Side-chain swaps in a minibinder against an AcrR family regulator

The target was an AcrR family transcriptional regulator from Saccharopolyspora, and the binder was an 83-residue helical miniprotein.

Target sequence: MASRVVRERVRGEVRQGILDEAERLIREEGLPGLTMRKLASRLGYAPMSLYSYFADKQALLRELGRQGFEVIARRLEGAVERGGVDGVRELLVEFVRYAHEDPVHYRALFLGDRPVTDRPECPDAVNPAFALLSEHVAECVARGALSGDVLATSTVLWTAVHGAATVVVTFEHCPFGSWETYAETMVDTALAGVRARPLTGG

Starting binder: SKDDEDLVKSAAGALAKKAEENGKVTAEEYRKVLKSKGFDDDDVDILTKIYEAYAKDKSNRPSDALGLFFYRRLRRHLRRKRQ

Predicted starting complex, target first:
Amino acid sequence: MASRVVRERVRGEVRQGILDEAERLIREEGLPGLTMRKLASRLGYAPMSLYSYFADKQALLRELGRQGFEVIARRLEGAVERGGVDGVRELLVEFVRYAHEDPVHYRALFLGDRPVTDRPECPDAVNPAFALLSEHVAECVARGALSGDVLATSTVLWTAVHGAATVVVTFEHCPFGSWETYAETMVDTALAGVRARPLTGG
Amino acid sequence: SKDDEDLVKSAAGALAKKAEENGKVTAEEYRKVLKSKGFDDDDVDILTKIYEAYAKDKSNRPSDALGLFFYRRLRRHLRRKRQ
């Protein structure tokens, strides 16, 4: 009994150690620099040992992505202090702040190249940050602060803020003002749009 | 508060179990669970409306996402009520 629980805990700790080292390698050399062989070498493992935890590089990246989205979702939840549309605004601006503060992580998580067959079906299925946005939008709709379909509204807002974040991490200077002014302008424009033309979802 | 956290865990746990077993939780089931756990009528009404909006076009949201929604939404609701 205790030995099985201990073995499962140790395996989980080793698995997490592999993920942590993979993230460090990505930060040092970029996503292309991550190979299973190099990762095994940095950990002091035979390559076969690594494959007992992750079938391939893509399995590793999927789990890193999942963990990364959860970290972002917790950050966004912690940043929201106001209710209603003001809370949605805080969430969206904080997402751009995250991208500004950690552009390497943003690029790896959101701008990495993926095969078409490996792409998720929809944002909600693999992105807890999008799910969090949807929760706040749903509250706004339920309370009458916004109207329209929650998924469609959330998708428009997500698209706007993702575009703003991508600009912030891609260019040395924002098109106008500080990154904060730019982010707030993009978010406020998107919120004004969904308020003026509520989305029916199709 | 510890009593609020216990309530959240109990209600969200029951809802998450239903989502895992059935793949979904209807708004009626959501309402019934909240009532059975002792949420007052006003809380049940608004929480159910929020869930209906969240799940409307996504009644088949993955059970993991629903479980997280149940926990976070109920916790946030009770925290705000204390303020």

The site was a mostly helical, strongly acidic surface. Target Glu77, Asp124, Glu135 and Glu139 supplied negative charge, while target Ala138 and Ala142 formed a small nonpolar patch. The starting binder covered that patch with Lys49, Ile50, Ala53 and Tyr54 from its helix 3. It met the acids with Arg61 from a loop and with Arg72, Arg73 and Arg80 from helix 4.

All structures and binding effects here were computed rather than measured, so they may be mistaken. Each mutant was built on the best design so far, the current lead, and compared with it. Swaps always refer to binder residues.

1. Ala53→Gln was predicted to be deleterious. The helix 3 alanine had touched only target Ala138, whereas glutamine also reached Val141 and Ala142. The contacts did not explain why this wider coverage fared worse, though placing a polar amide against nonpolar side chains may have carried a cost. The starting design remained the current lead.

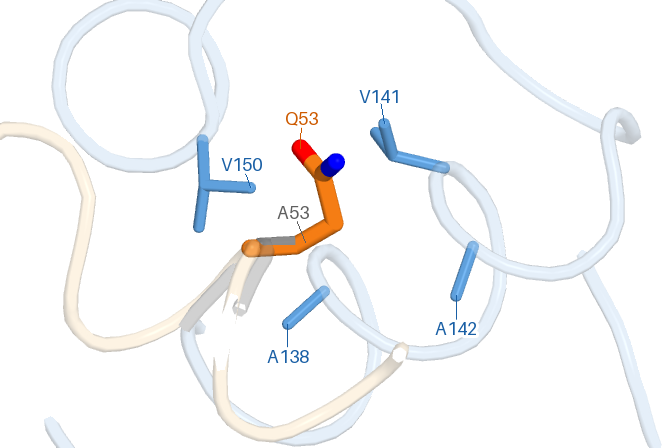
Ala53→Gln beside target Ala138, Val141 and Ala142, with the old side chain in gray, the new one in orange and target residues in blue. The close-ups each come from a single predicted structure, whose polar contacts are dashed; the text follows the consensus of the predictions, so the two can differ.

2. For Arg72→Lys, the prediction was strongly deleterious. From helix 4, arginine had rested against target Glu77 and Leu132 and formed salt bridges with Glu77 and Glu135. With lysine, the binder could not be placed reliably. Since the charge was unchanged, the likely difference was arginine's longer reach and its flat guanidinium group, which can engage several partners at once.

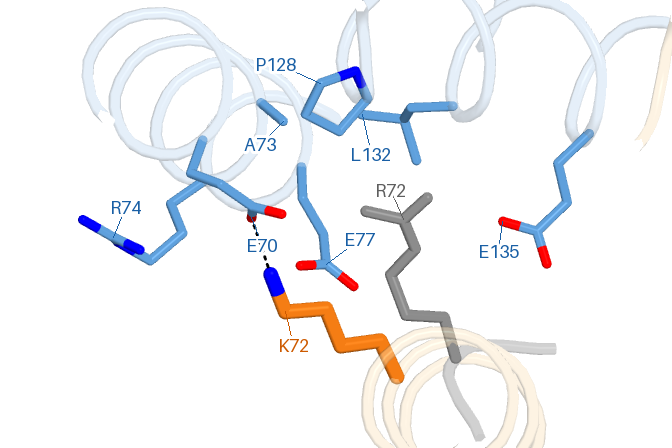
Arg72→Lys with target residues including Glu77, Leu132 and Glu135.

3. Lys58→Gln was predicted to be beneficial, and this mutant became the current lead. The loop lysine had leaned on target Leu151, while glutamine made no lasting contact with the target. Removing a charge from beside a hydrophobic residue might have helped, but the contacts alone did not account for the gain.

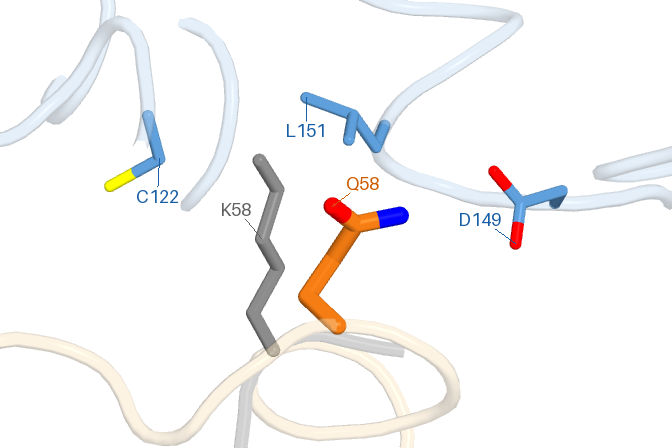
Lys58→Gln with target Cys122, Asp149 and Leu151.

4. Together, Ile46→Trp + Gln58→Leu + Arg76→Val were predicted to be deleterious. Tryptophan in helix 3 met the same target residues as isoleucine, Ala142 and Arg143, and binder position 58 stayed out of contact. In helix 4, valine lost the arginine's contacts with target Val80 and His136. That loss was a plausible cause, although it was not isolated, and a new contact between binder Ala53 and target Val141 did not rescue the mutant.

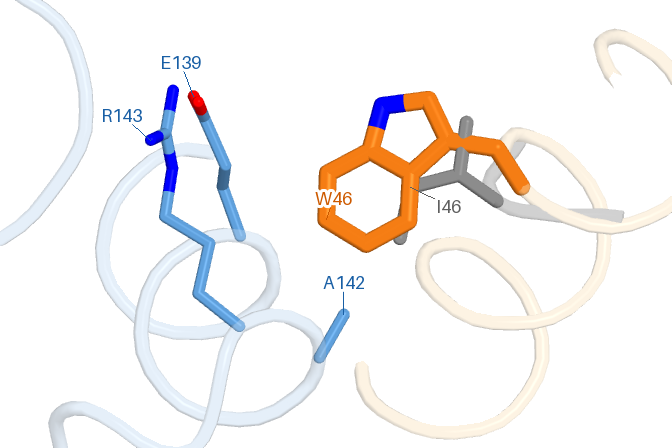
Ile46→Trp beside target Glu139, Ala142 and Arg143.

5. A strongly deleterious effect was predicted for Ile50→Val + Phe69→Trp + Arg72→Lys. Binder Ile50 had covered target Ala138, Glu139 and Ala142, and binder Phe69 and Arg72 had both lain against target Glu135. No dependable complex emerged. Because the lysine swap had done similar damage alone, this mutant said little about the other two swaps.

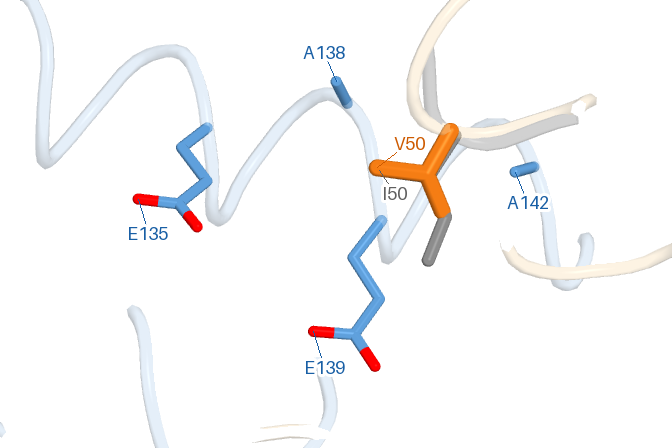
Ile50→Val with target Glu135, Ala138, Glu139 and Ala142.

6. Tyr54→Lys + Arg61→His + Arg72→Thr was predicted to be severely deleterious. In the current lead, binder Tyr54 and Arg61 both held target Asp124, through a hydrogen bond and a salt bridge respectively, while binder Arg72 paired with target Glu135. The mutant's position on the target was uncertain, perhaps because two separate acidic sites had their partners replaced at once.

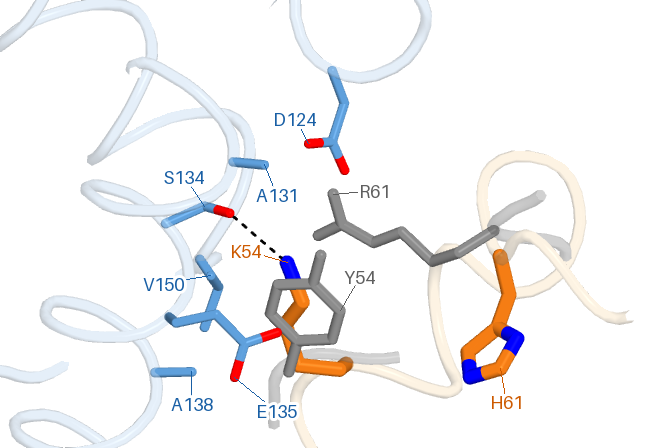
Tyr54→Lys and Arg61→His with target residues including Asp124, Ser134 and Glu135.

7. The mutant Ile50→Arg + Arg72→Tyr + Arg76→Ile was predicted to be highly deleterious. It put a long, charged side chain where isoleucine had covered target Ala138 and Ala142. It also removed the helix 4 arginines that had touched target Glu77, Val80, Leu132, Glu135 and His136. Any of these swaps could have hurt, and there was no trustworthy bound structure to inspect.

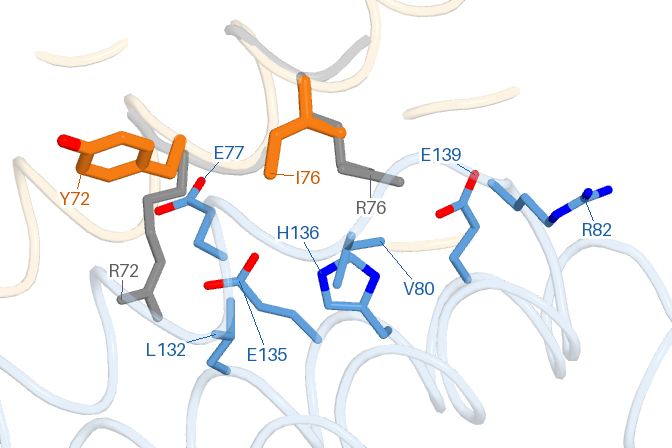
Arg72→Tyr and Arg76→Ile, overlaid on the earlier design's pose, with target Glu77, Val80, Glu135 and His136.

8. With Tyr54→Asn + Arg61→Tyr + Arg75→Asn, the predicted effect was strongly deleterious. Both binder partners of target Asp124 were replaced, as was the helix 4 arginine at position 75, which had formed a salt bridge with target Glu77. The binder had no convincing placement even though it kept Arg72, suggesting that this arginine could not hold the interface by itself.

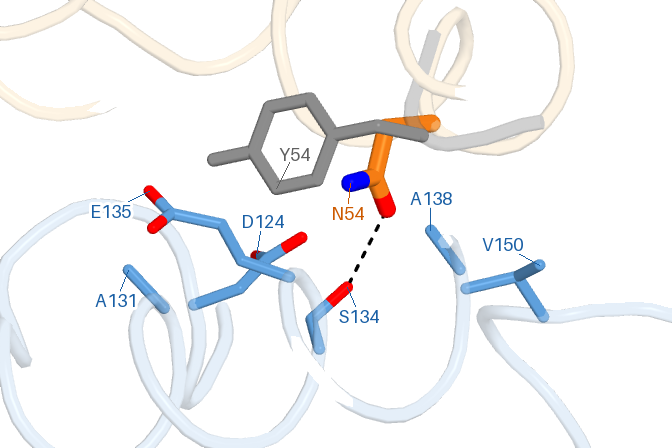
Tyr54→Asn with target residues including Asp124, Ser134 and Glu135.

9. Arg72→Trp + Arg73→Lys + Arg80→Asn was predicted to be very deleterious. These helix 4 arginines had provided, in order, a salt bridge to target Glu135, another to target Glu139 and a hydrogen bond to the backbone of target Arg82. The complex could no longer be modelled with confidence. Tryptophan cannot form a salt bridge, which made position 72 a suspect, though not a proven cause.

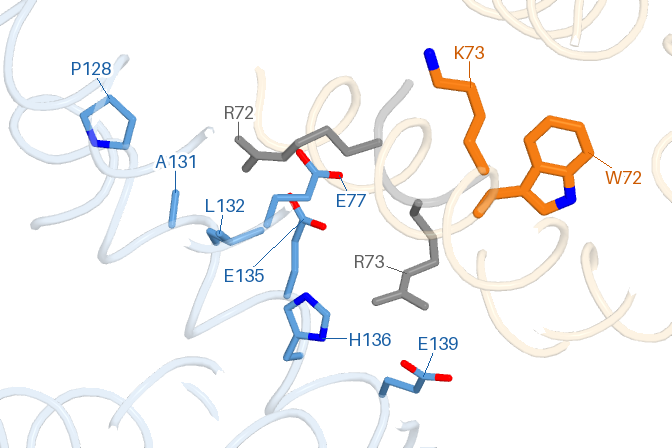
Arg72→Trp and Arg73→Lys, laid onto the earlier design's pose, with target Glu77, Leu132, Glu135 and Glu139.

10. The mutant Asp6→Lys + Ala53→Gln + Arg73→Val was predicted to be beneficial, and all three swaps joined Gln58 in the current lead. Binder Gln53 spread over target Ala138, Val141, Ala142 and Val150, while binder Ile50 left Ala138. Valine at binder position 73 gave up the salt bridge to target Glu139 and only grazed the surface. Nearby, binder Arg76 gained salt bridges to target Glu77 and Glu135, and binder His77 gained a hydrogen bond to target Arg143. Removing one arginine may have let its neighbour settle among the acids. Position 6, in the binder's helix 1, made no stable contact before or after, though its charge reversal might have suited an acidic site. No single swap could be credited, least of all Gln53, which had fared worse alone in the starting design.

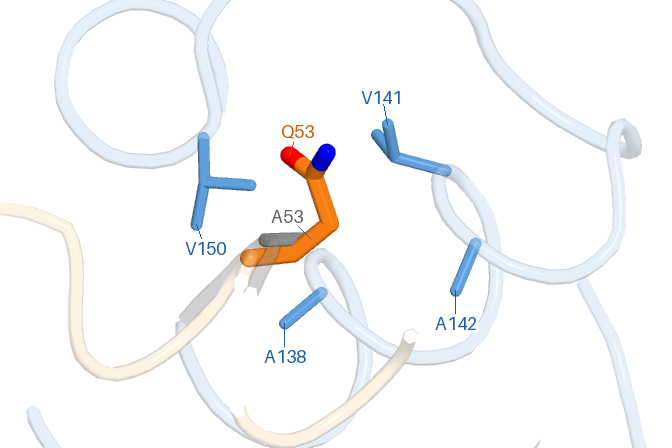
Ala53→Gln with target Ala138, Val141, Ala142 and Val150.

11. The prediction for Arg72→Tyr + Arg79→Trp + Arg80→Asp was strongly deleterious. Binder Arg79 had only brushed target Val80, and binder Arg80 had sat against the like-charged target Arg143, so an acid there was chemically reasonable. Yet no reliable complex was found. Losing the salt bridge from binder Arg72 to target Glu135 may have outweighed any such advantage.

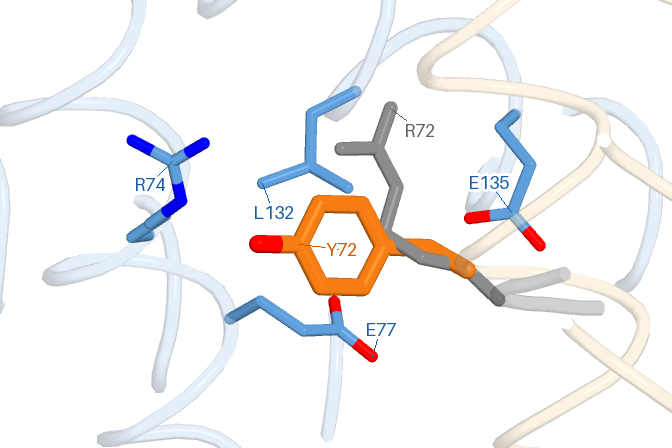
Arg72→Tyr beside target Arg74, Glu77, Leu132 and Glu135.

12. Arg61→Glu + Arg76→Lys + Arg80→Lys was predicted to be severely deleterious. Binder Arg61 had bonded to target Asp124 and Ser134, so glutamate would have set one acid against another. Binder Arg76 had engaged target Glu77, Glu135, Glu139 and His136, a network that lysine probably could not reproduce. The mutant's placement was too uncertain to tell these explanations apart.

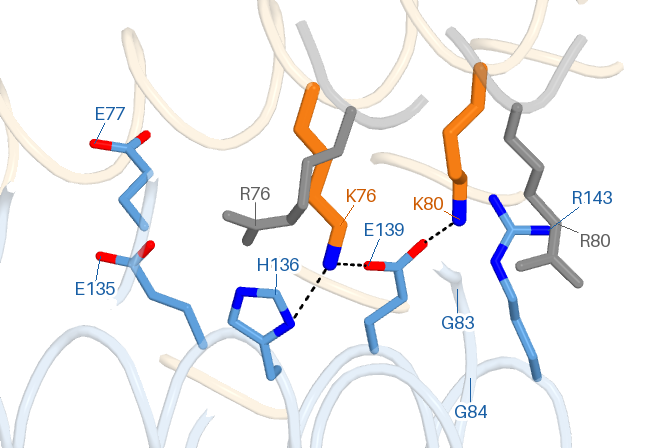
Arg76→Lys and Arg80→Lys with target Glu77, Glu135, His136, Glu139 and Arg143.

13. On its own, Arg79→Ala was predicted to be neutral and was not carried forward. The helix 4 arginine's glancing contact with target Val80 disappeared, and binder Asp57 came near the like-charged target Asp149. This arginine had no salt bridge to the target to lose, which may explain why it was dispensable.

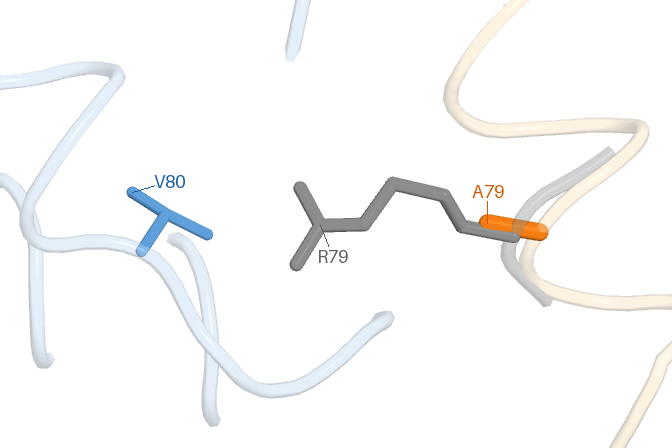
Arg79→Ala with target Val80.

14. A deleterious effect was predicted for Ile46→Trp + Gln53→Ile + Arg61→Asn. Tryptophan again reached nothing beyond target Ala142 and Arg143. Isoleucine at binder position 53 kept most of the nonpolar patch but lost target Val150, and the short asparagine held neither target Asp124 nor Ser134. Binder Ile50 also left target Ala142, and binder His77 lost its bond to target Arg143, so several losses may have added up.

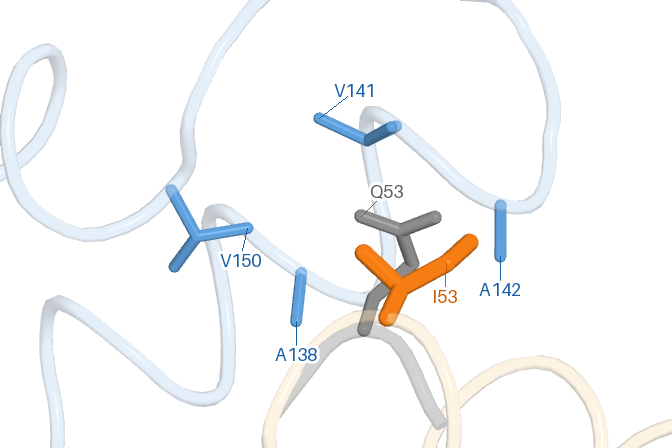
Gln53→Ile with target Ala138, Val141, Ala142 and Val150.

15. Ile46→Met + Arg61→Gln + Arg72→Met was predicted to be deleterious. Binder Met46 kept only target Arg143, and binder Gln61 let go of target Asp124 and Ser134. Binder Met72 lost the salt bridge but lay along target Ala73, Arg74, Glu77 and Leu132. The binder shifted, gaining contacts at target Ala131, Ala138 and Leu151 and losing some at Ala142 and Arg143. This was a milder setback than earlier mutants involving position 72, possibly because flexible, nonpolar methionine preserved some packing.

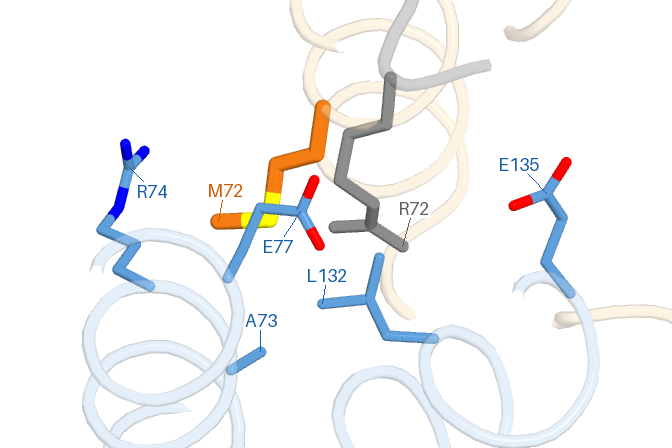
Arg72→Met with target Ala73, Arg74, Glu77, Leu132 and Glu135.

16. The single swap Arg76→Ser was predicted to be strongly deleterious. Arginine had formed salt bridges with target Glu77, Glu135 and Glu139 and had both touched and hydrogen-bonded His136. Serine, short and uncharged, scarcely reached Glu139. With nothing else changed, this was the clearest evidence that the current lead depended on Arg76.

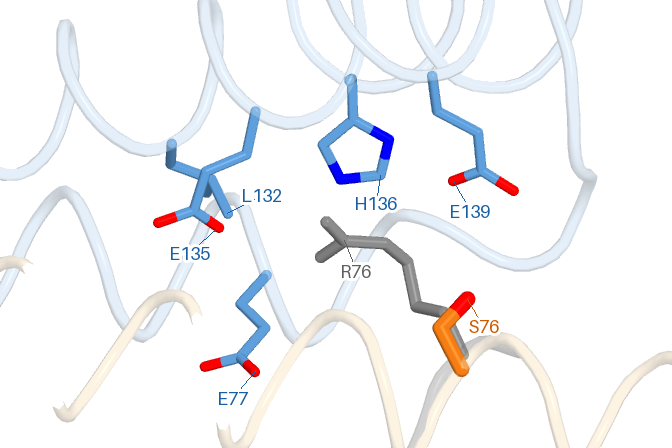
Arg76→Ser with target Glu77, Leu132, Glu135, His136 and Glu139.

17. In combination, Gln53→Glu + Tyr54→Glu + Arg76→Glu were predicted to be highly deleterious. The old side chains had covered the target's nonpolar patch, its Ser134 and its glutamate cluster. None of the new ones kept a persistent contact, and the binder adopted a different pose. Repulsion between the added acids and the acidic site was the likely reason.

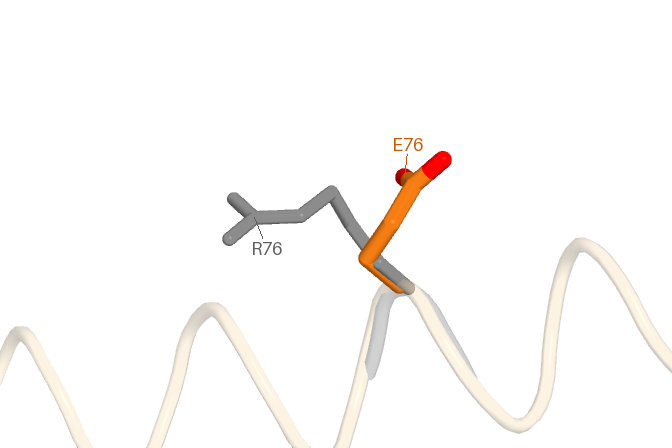
Arg76→Glu with the old binder laid onto the new pose and no target residue close enough to draw.

18. For Ser59→Asp, the predicted effect was neutral, leaving the current lead unchanged. Neither side chain at this loop position held onto the target, although nearby binder Asp57 now touched target Leu151 and approached target Asp149. The extra negative charge was probably tolerated because it lay outside the interface.

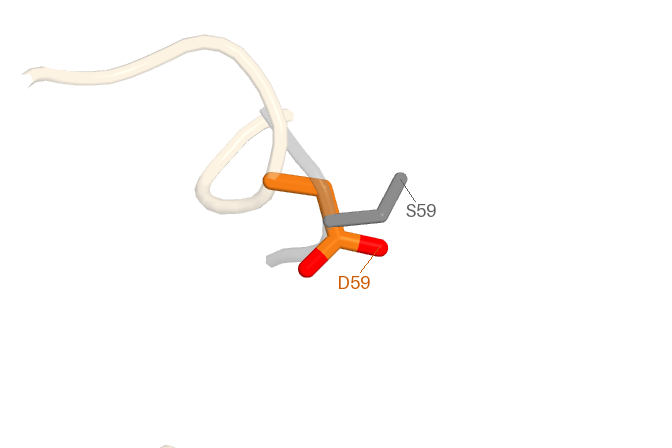
Ser59→Asp, with no target residue near enough to be shown.

The best design overall was mutant 10, which carried Asp6→Lys + Ala53→Gln + Lys58→Gln + Arg73→Val relative to the start. It was predicted to be far better than the starting binder, and its interface was modelled with confidence.

Final binder: SKDDEKLVKSAAGALAKKAEENGKVTAEEYRKVLKSKGFDDDDVDILTKIYEQYAKDQSNRPSDALGLFFYRVLRRHLRRKRQ

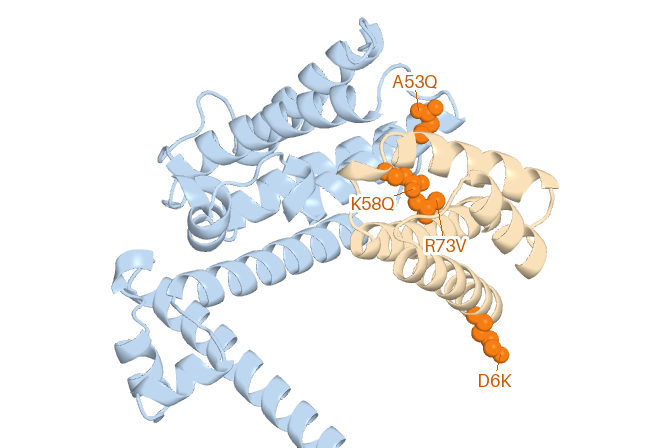
The whole final complex, with the target in pale blue, the binder in pale orange and side chains that differ from the start as orange spheres.

For this target, the predictions favored arginine at binder positions 72 and 76, facing target Glu77, Glu135 and Glu139. Single swaps supported both, and at position 72 even lysine was no substitute. They also appeared to favor binder Arg61 against target Asp124 and binder Tyr54 against target Ser134 and Glu135, although these two were changed only in combinations. Where an arginine sat seemed to matter more than how many there were, since binder Arg79 was dispensable and the best design had valine at position 73.

Around the target's nonpolar patch, the favored design kept medium-sized hydrophobic side chains, Ile46 and Ile50, and carried Gln53, which was favored only alongside other swaps. The predictions argued against replacing the anchoring arginines with shorter or aromatic residues and against pointing acids into the site. They also gave no support to extra bulk at binder position 46, or to judging a swap simply by how much of the target it touched.